# Mutating a minibinder against an Acidimicrobiales prevent-host-death protein

The target is a prevent-host-death protein from Acidimicrobiales, or possibly one domain of it. Its site is mostly helical, with hydrophobic side chains flanked by charged ones, many of them arginines.

Target sequence: MARTTTTNSFQWSDLGRRSSEVGDALDTHGEVTVVRGSQMLRLAVSTERSIADTLREMCRVLTVLVKDDDSTHVTKILNEAWPWTRALPLEDQIAFAREVGSVAEMCESLNSWRQLIDMVADWRRTARAWADGEAPLVRVEAPVGTLATRPA

Starting 92-residue binder: SKEKIEELYELVINFLELIDFLSEVAEIRKKQGEDSEDIIEEILEELEEKIDNGEEKEEFDEEENKIIKKLANIRSIMPFNKEALIKIILKS

Here is the predicted structure of the unmutated complex.
């Protein structure tokens, strides 16, 4: 074989490191194989997959990370993705990390994403208050998204 | 397995960056008086058009261009048609 355009097999790490090549291979082949140690996974273009299914998949990934790792490692990920979280006291960063996992699990279960978006907005507002030197009156109010699923 | 977790982290970071962007832009538009119920969907549709058209975006500010590049990375990682992927973050 000597196809030079694209390959159709990648390592798990290539999904992040060589994402444009993976995309090209998907465009060409409709699917690719992803190797992860002894696992062979299949990544395919889904023309019938709903947005809800894709969102559930990512929320499931997020939920797995929170359960498979402690809040310290999750906090580092959140700080990298969301630099504004560094304005929060460490205790709040840890609480935020745990809440991200809980809300993601709830969003997956309810097939709803608004709670996650609202929670992030609330924590960003709290972080801005800390950055401005105006520490909030209550460091942690139960996030509206989480409470909205119970009291309503 | 630590290697498994690290690989998932890269995917999650891209997803989180999209969520943060949507949340931030939605807040800006709400302050401008837009209806919050459809704001996220509208933002995703606008981004989808910008990405699909390949428009860079000469008129975009620097922060918007950064987000567009991050969304392009997410699009290449998530297994998916672009419309469905951009609507991933949509609350309804």
């Amino acid at each position: 074989m000597a196809r030079t355009t694209t390959t159709n097999s990648f390592q798990w790490s290539d999904l992040g490191r060589r994402s444009s090549e993976v995309g090209d291979a998907l465009d060409t082949h409709g699917e690719v194989t992803v190797v992860r140690g002894s696992q062979m996974l299949r990544l395919a273009v889904s023309t019938e997959r709903s947005i809800a299914d894709t969102l559930r998949e990512m929320c499931r990934v997020l939920t797995v990370l929170v359960k498979d790792d402690d809040s310290t490692h999750v906090t580092k990920i959140l700080n990298e993705a969301w630099p504004w979280t560094r304005a929060l006291p460490l205790e709040d960063q840890i609480a935020f990390a745990r809440e991200v996992g809980s809300v993601a699990e709830m969003c997956e279960s309810l097939n709803s994403w608004r709670q996650l978006i609202d929670m992030v907005a609330d924590w960003r507002r709290t972080a801005r208050a800390w950055a401005d030197g105006e520490a909030p009156l209550v460091r942690v109010e139960a996030p509206v998204g989480t409470l909205a699923t119970r009291p309503a | 397995s630590k290697e498994k977790i690290e690989e998932l982290y890269e995917l999650v970071i891209n997803f989180l960056e999209l969520i943060d962007f949507l949340s931030e832009v939605a807040e800006i538009r709400k302050k401008q008086g837009e209806d919050s119920e459809d704001i996220i969907e509208e933002i995703l549709e606008e981004l989808e058009e910008k990405i699909d058209n390949g428009e860079e975006k000469e008129e975009f500010d620097e922060e918007e261009n950064k987000i567009i590049k991050k969304l392009a990375n997410i699009r290449s990682i998530m297994p998916f048609n672009k419309e469905a992927l951009i609507k991933i973050i949509l609350k309804s």

All structures and binding outcomes here come from a model's predictions, and none has been measured experimentally.

At the start, the binder's first helix supplies most of the interface. Its Phe15, Leu16 and Ile19 meet hydrophobic target residues, while its Asp20 and Glu27 pair with target arginines. Each variant is built from the best design so far and compared with it. Mutations come in pairs, so their individual effects can only be inferred.

## Glutamine in place of Glu48, leucine in place of Ile74

Neither Glu48, in the binder's second helix, nor Ile74, in its third, has a steady target contact. The model finds this variant far more likely to bind, and both mutations carry forward.

The binder shifts. Its Gln48 lies against target Ser50 and Ile51, hydrogen-bonding to the latter's backbone, and its Leu74 reaches target Met58. Binder Phe15 also gains target Leu116, and binder Asp38 forms a salt bridge with target Arg114. A neutral amide can donate a hydrogen bond where a carboxylate cannot, and leucine branches farther from the backbone than isoleucine. Either difference could help seat these helices.

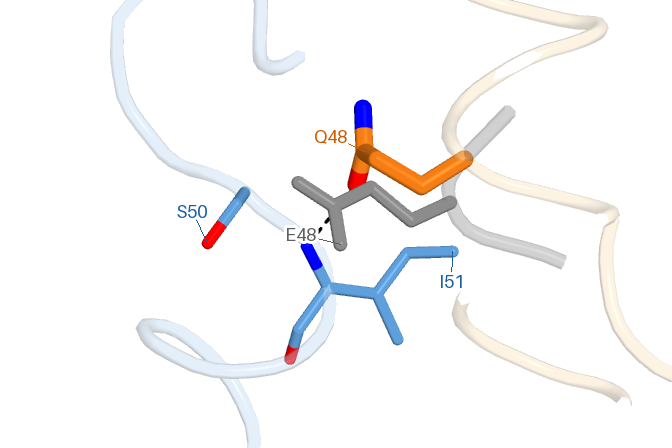
Glutamine (orange) in place of binder Glu48 (gray) beside target Ser50 and Ile51 (blue), with the old binder laid onto the new pose. Throughout, dashed lines are the polar contacts of just the one model drawn; the text goes by what most predictions agree on, which may be fewer bonds.

## Leucine in place of Gln48, valine in place of Leu71

Binder Gln48 makes that backbone hydrogen bond, and Leu71, in the third helix, leans on the same target residue, Ile51. This variant is probably less likely to bind, by the model, and is set aside.

The pose moves. Binder Leu48 still touches target Ile51 but cannot supply the hydrogen bond, while the shorter Val71 loses contact. Both polar bonding and reach may matter here.

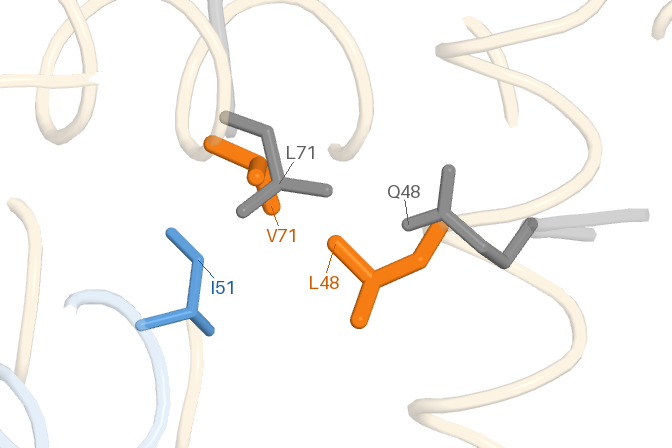
Leucine in place of binder Gln48 and valine in place of Leu71, overlaid near target Ile51.

## Arginine in place of Leu8, proline in place of Leu16

In the binder's first helix, Leu8 touches target Leu65. Binder Leu16 nestles against target Ala81 and Trp82, with a backbone hydrogen bond to the tryptophan. Binding becomes far less likely in the prediction.

The model cannot place this binder reliably. Proline plausibly disrupts the main interface helix, and arginine brings a charge to a hydrophobic contact.

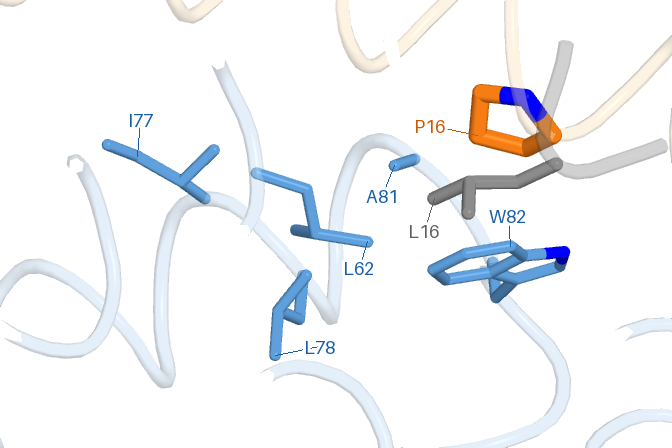
Proline in place of binder Leu16, with target Leu78, Ala81 and Trp82.

## Glutamine in place of Leu8, methionine in place of Leu22

These first-helix leucines touch target Leu65 and Ile117, respectively. The model rates the variant less likely to bind.

Binder Met22 keeps its partner, but Gln8 has none. Farther away, binder Asp38 loses its salt bridge, and binder Arg75 loses hydrogen bonds to target Ser50 and Thr54. Position 8 may prefer a hydrophobic side chain, though methionine could share the cost.

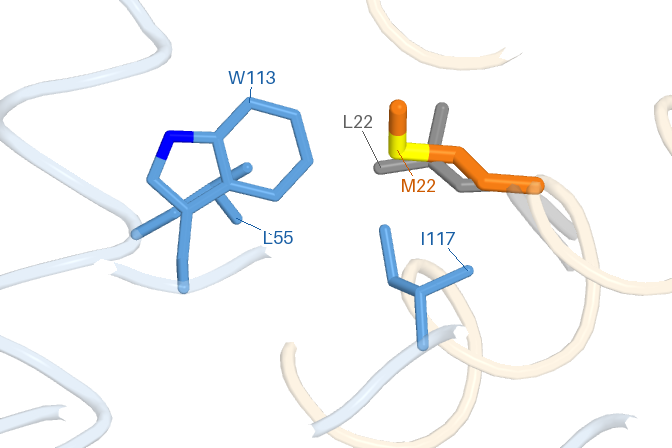
Methionine in place of binder Leu22, with target Leu55, Trp113 and Ile117.

## Arginine in place of Glu41, tyrosine in place of Leu71

Glu41, in the binder's second helix, rests on target Trp113 and pairs with target Arg114, while binder Leu71 touches target Ile51. By the model, this combination is much less likely to bind.

Neither new side chain holds a contact, and binder Asp38 lets go of target Arg114 too. The charge reversal probably repels that arginine, and tyrosine may be too bulky for the leucine's space.

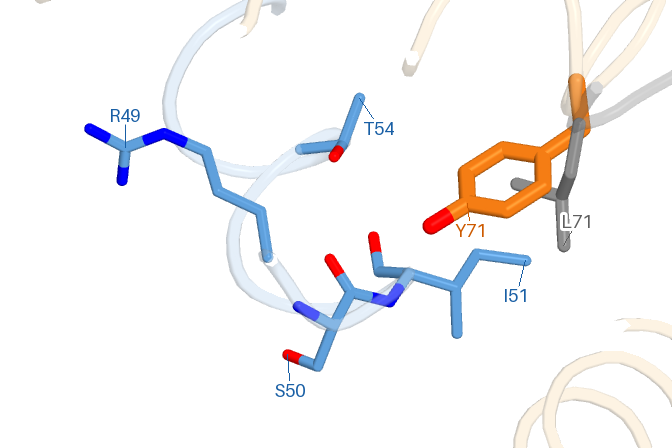
Tyrosine in place of binder Leu71, with target Arg49, Ser50, Ile51 and Thr54.

## Leucine in place of Phe15, serine in place of Asp20

Binder Phe15 sits among target Leu55, Met58, Cys59 and Leu116. Binder Asp20 touches target Trp82, hydrogen-bonds to Trp84, and holds Arg124 through a salt bridge and a backbone hydrogen bond. The predicted likelihood of binding falls sharply.

No dependable pose emerges. Shrinking the hydrophobic side chain and removing the charge may undermine both anchors together.

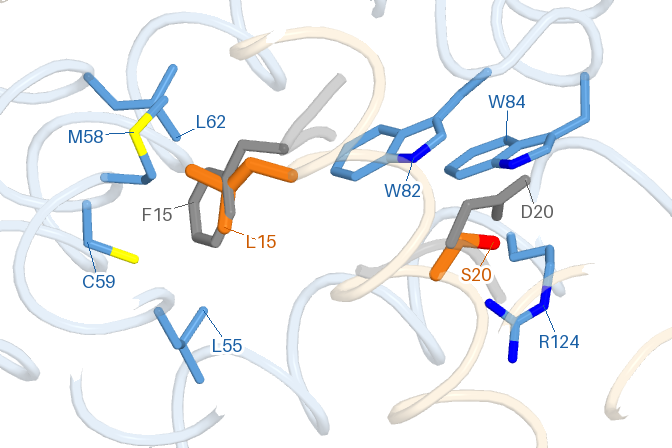
Leucine in place of binder Phe15 and serine in place of Asp20, with target Met58, Trp82, Trp84 and Arg124.

## Valine in place of Leu16, isoleucine in place of Asp38

Binder Leu16 contacts target Ala81 and Trp82, and Asp38, in a binder loop, pairs with target Arg114. This variant comes out far less likely to bind in the model.

Binder Val16 keeps both neighbors but loses the backbone hydrogen bond to the tryptophan, and Ile38 touches nothing steadily. The missing salt bridge is a plausible cause, as is valine's shorter, less helix-friendly shape.

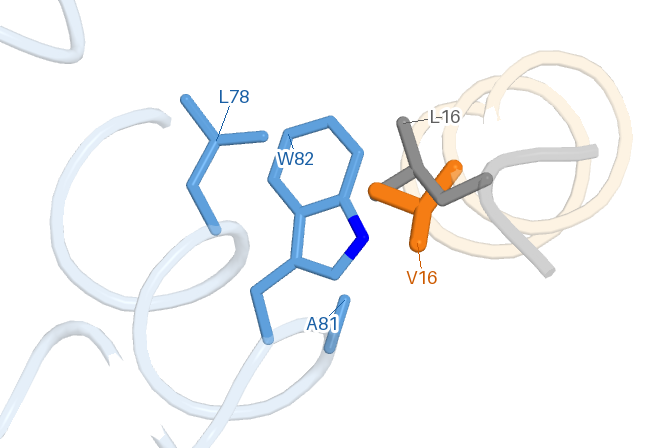
Valine in place of binder Leu16, overlaid near target Leu78, Ala81 and Trp82.

## Tryptophan in place of Glu17, glycine in place of Arg75

Glu17, in the binder's first helix, only grazes target Ala81 and Trp82. Arg75, in its third, hydrogen-bonds to target Thr54 and the backbone of target Arg49 and Ser50. The model judges binding much less likely.

The pose shifts, binder Trp17 merely brushes target Trp82, and Gly75 makes no steady contact. Deleting the arginine side chain likely releases this edge of the interface, and glycine may also loosen the helix.

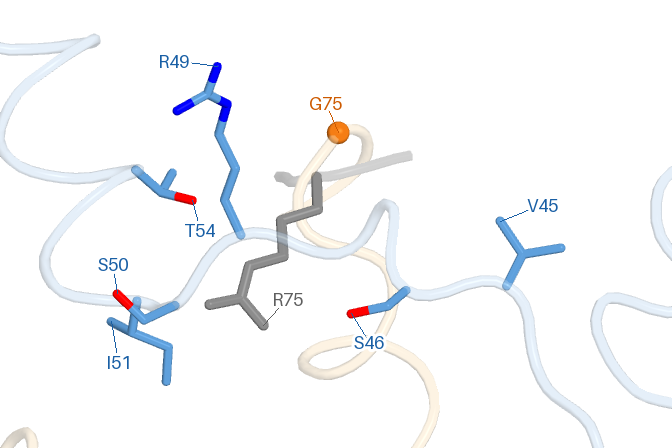
Glycine in place of binder Arg75, with target Arg49, Ser50 and Thr54.

## Methionine in place of Leu18, lysine in place of Arg75

Binder Leu18, in the first helix, just reaches target Leu55, while binder Arg75 makes the hydrogen bonds described above. The variant is predicted to be less likely to bind.

Binder Met18 settles onto target Leu55, but Lys75 finds no lasting partner. Since lysine keeps the charge, arginine's value probably lies in its longer reach and broad hydrogen-bonding head.

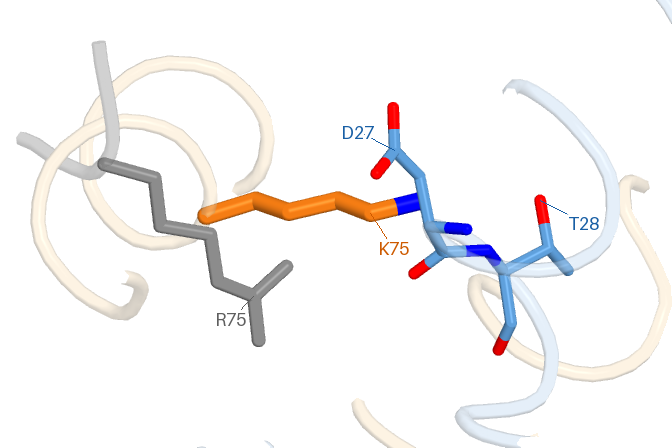
Lysine in place of binder Arg75, overlaid near target Asp27 and Thr28.

## Arginine in place of Leu71, tyrosine in place of Leu74

These third-helix leucines touch target Ile51 and Met58, respectively. Replacing them leaves the design far less likely to bind, by the model.

Both contacts vanish and the binder shifts, bringing its Phe80 onto target Thr54 and Met58. The larger, more polar replacements seem unable to fit where the leucines do.

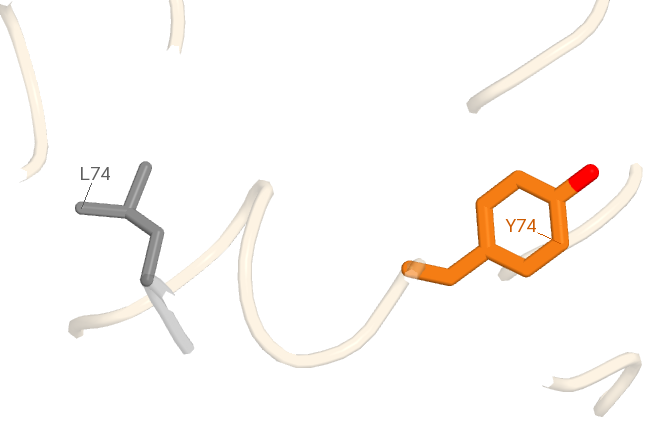
Tyrosine in place of binder Leu74, overlaid with no target residue near enough to draw.

## Phenylalanine in place of Leu16, lysine in place of Ile40

Binder Leu16 lies against target Ala81 and Trp82, and Ile40, in the binder's second helix, covers target Trp113 and Ile117. The model sees a much lower chance of binding.

It gives no trustworthy pose. The aromatic ring may crowd its neighbors, while lysine puts a positive charge on a hydrophobic patch next to target Arg114.

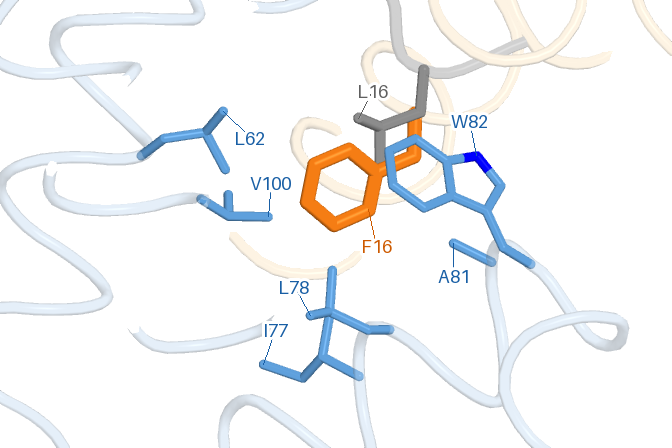
Phenylalanine in place of binder Leu16, with target Leu62, Leu78, Ala81 and Trp82.

## Tyrosine in place of Phe15, leucine in place of Phe80

Binder Phe15 occupies the pocket of target Leu55, Met58, Cys59 and Leu116, whereas Phe80, in a binder loop, has no steady target contact. Here the model makes binding far less likely.

Binder Tyr15 hydrogen-bonds to the backbone of target Leu55 and Cys59, and trades target Leu116 for Leu62. Binder Leu80 stays out of contact. Burying a hydroxyl may cost more than those bonds repay, though the loop mutation could contribute.

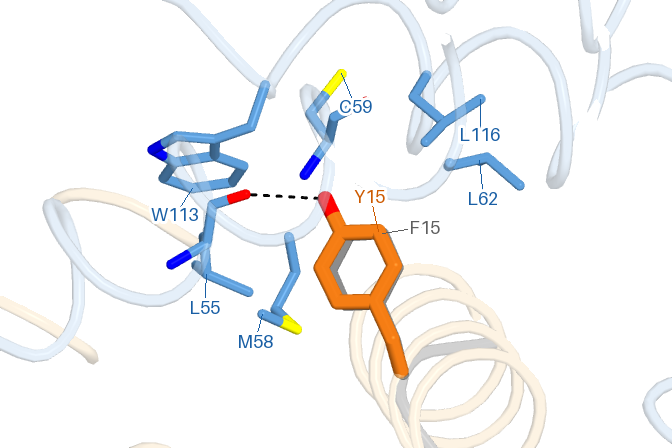
Tyrosine in place of binder Phe15, with target Leu55, Met58, Cys59, Leu62 and Leu116.

## Glutamate in place of Asp35, proline in place of Phe80

Both residues sit in binder loops without steady target contacts. The model considers this variant more likely to bind, so it becomes the best design so far, with both mutations retained.

Binder Glu35 remains free, and Pro80 only skims target Arg49. Binder Met78 now reaches that arginine and binder Ser23 gains target Val120, though binder Asp20 loses its backbone bond to target Arg124. Proline may stiffen the loop in a useful shape, but the contacts do not clearly explain the gain.

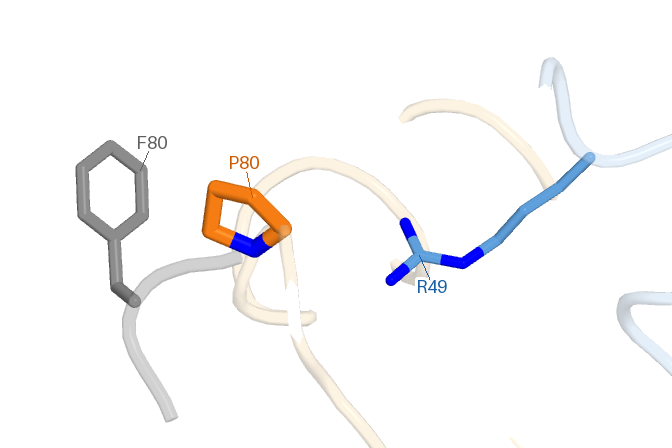
Proline in place of binder Phe80, overlaid near target Arg49.

## Valine in place of Leu22, tyrosine in place of Ile51

Binder Leu22 touches target Ile117. The binder's own Ile51, in its second helix, makes faint contact with the target's Ile51. Predicted binding is less likely with this pair.

Binder Val22 keeps its partner and Tyr51 has none. Binder Phe15, Leu18 and Ile19 lose target Leu116, Leu55 and Val120, respectively, suggesting that the first helix sits less snugly.

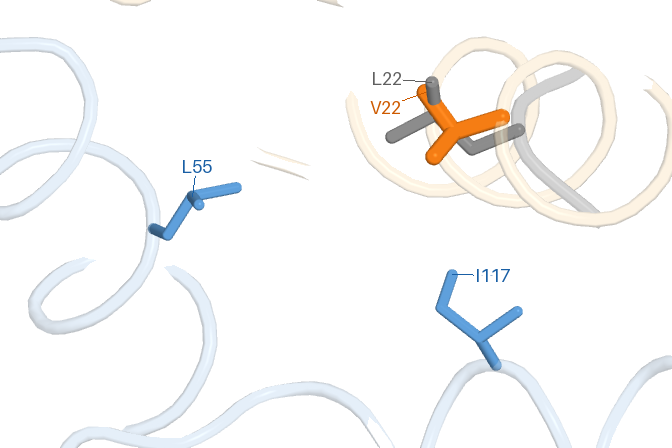
Valine in place of binder Leu22, with target Leu55 and Ile117.

## Valine in place of Phe15, histidine in place of Lys82

Binder Phe15 fills its hydrophobic pocket. Lys82, in the binder's fourth helix, forms a salt bridge with target Glu57, although it also lies near the like-charged target Arg49. The variant is far less likely to bind, according to the model.

In a shifted pose, binder Val15 reaches only target Thr54 and Met58, and His82 brushes target Glu57, Arg60 and Val61. An underfilled pocket and a lost salt bridge are both reasonable explanations.

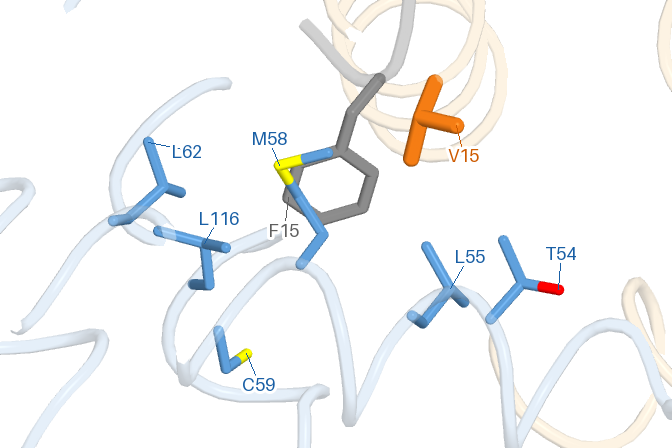
Valine in place of binder Phe15, with target Thr54, Leu55, Met58, Cys59 and Leu116.

## Alanine in place of Asp20, lysine in place of Asp38

Binder Asp20 engages target Trp82, Trp84 and Arg124, and binder Asp38 pairs with target Arg114. The modelled chance of binding drops steeply.

Binder Ala20 retains only its contact with target Trp82, and Lys38 has no steady partner. Binder Glu27 picks up target Arg125, but that apparently cannot make up for removing acids from such a positive surface.

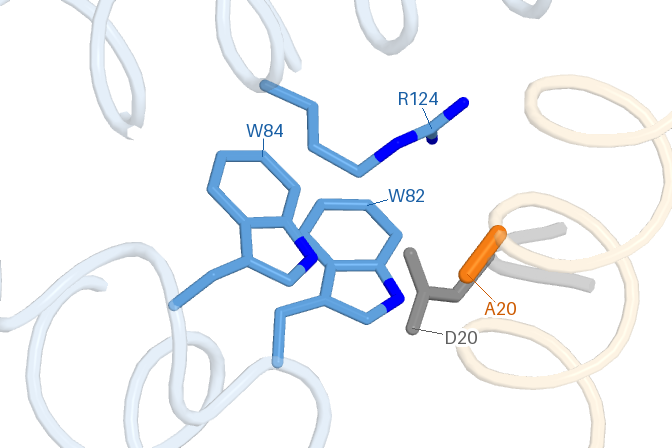
Alanine in place of binder Asp20, with target Trp82, Trp84 and Arg124.

## Isoleucine in place of Leu71, leucine in place of Met78

Binder Leu71 now rests on target Ile51 and Thr54, while Met78, in a binder loop, spans target Arg49 and Met58. The model puts this variant down as less likely to bind.

Binder Ile71 scarcely touches the same partners, and Leu78 only grazes target Met58. Both mutations preserve hydrophobicity, so shape and reach are the likely issues.

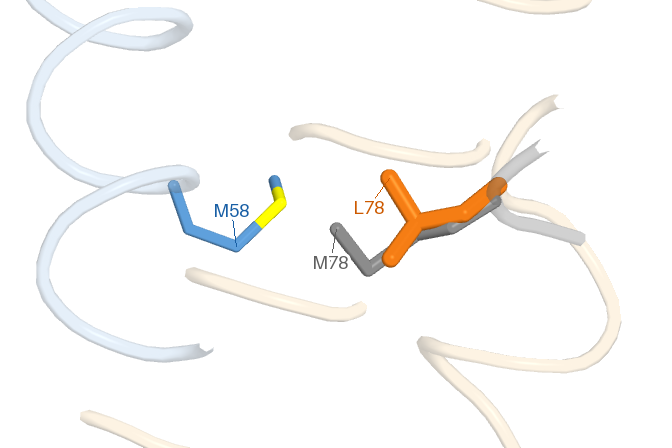
Leucine in place of binder Met78, overlaid near target Met58.

## Glutamine in place of Leu71, threonine in place of Pro80

Binder Leu71 contacts target Ile51 and Thr54, and binder Pro80 lightly touches target Arg49. By the model, binding is much less likely.

Binder Gln71 keeps only target Ile51, Thr80 has no steady contact, and binder Phe15 loses target Leu116. A polar amide may suit the leucine's spot poorly, and threonine may relax the loop.

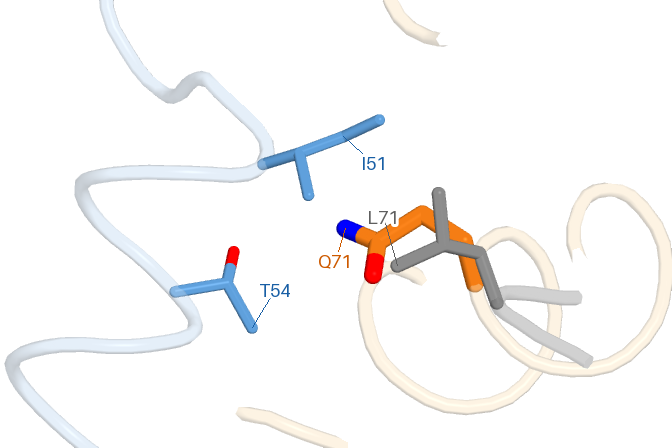
Glutamine in place of binder Leu71, overlaid near target Ile51 and Thr54.

## The best design and what the target wants

The best design overall has glutamate in place of Asp35, glutamine in place of Glu48, leucine in place of Ile74 and proline in place of Phe80. The model is confident in its interface and finds it far more likely to bind than the starting design.

Final binder: SKEKIEELYELVINFLELIDFLSEVAEIRKKQGEESEDIIEEILEELQEKIDNGEEKEEFDEEENKIIKKLANLRSIMPPNKEALIKIILKS

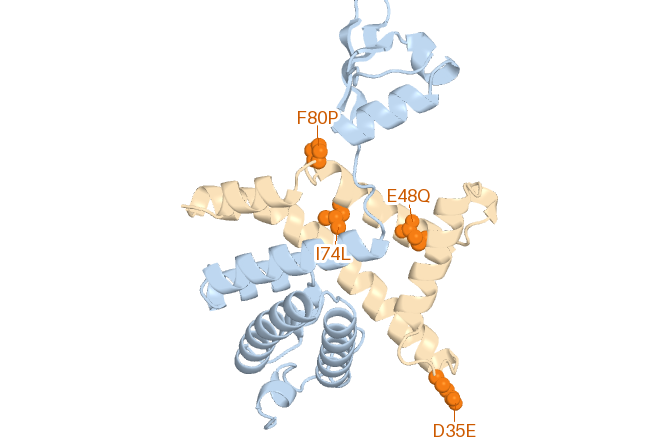
The whole final complex, with the target pale blue, the binder pale orange and the mutated side chains as orange spheres.

The predictions favor a closely fitted hydrophobic first helix. On the binder, that means phenylalanine at 15 for the pocket around target Met58, leucine at 16 against target Trp82, and Ile19 and Leu22 beside target Ile117. Binder Ile40 extends this surface over target Trp113.

Around that core, they favor binder acids at 20, 27 and 38, facing target Arg124, Arg128 and Arg114, with Lys82 opposite target Glu57. Near target residues 49 to 58, the preferred binder arrangement combines hydrogen bonds from Gln48 and Arg75 with packing from Leu71, Leu74 and Met78. Proline at 80 accompanies this arrangement, though its own contribution is unresolved.

Although no mutation is tested alone, the predictions argue against proline within the first helix, polar or charged groups at hydrophobic contacts, and positive charges facing target Arg114. Even conservative replacements at binder positions 15, 16, 71 and 75 appear only in variants predicted to fare worse, so exact side-chain shape seems to matter alongside chemistry.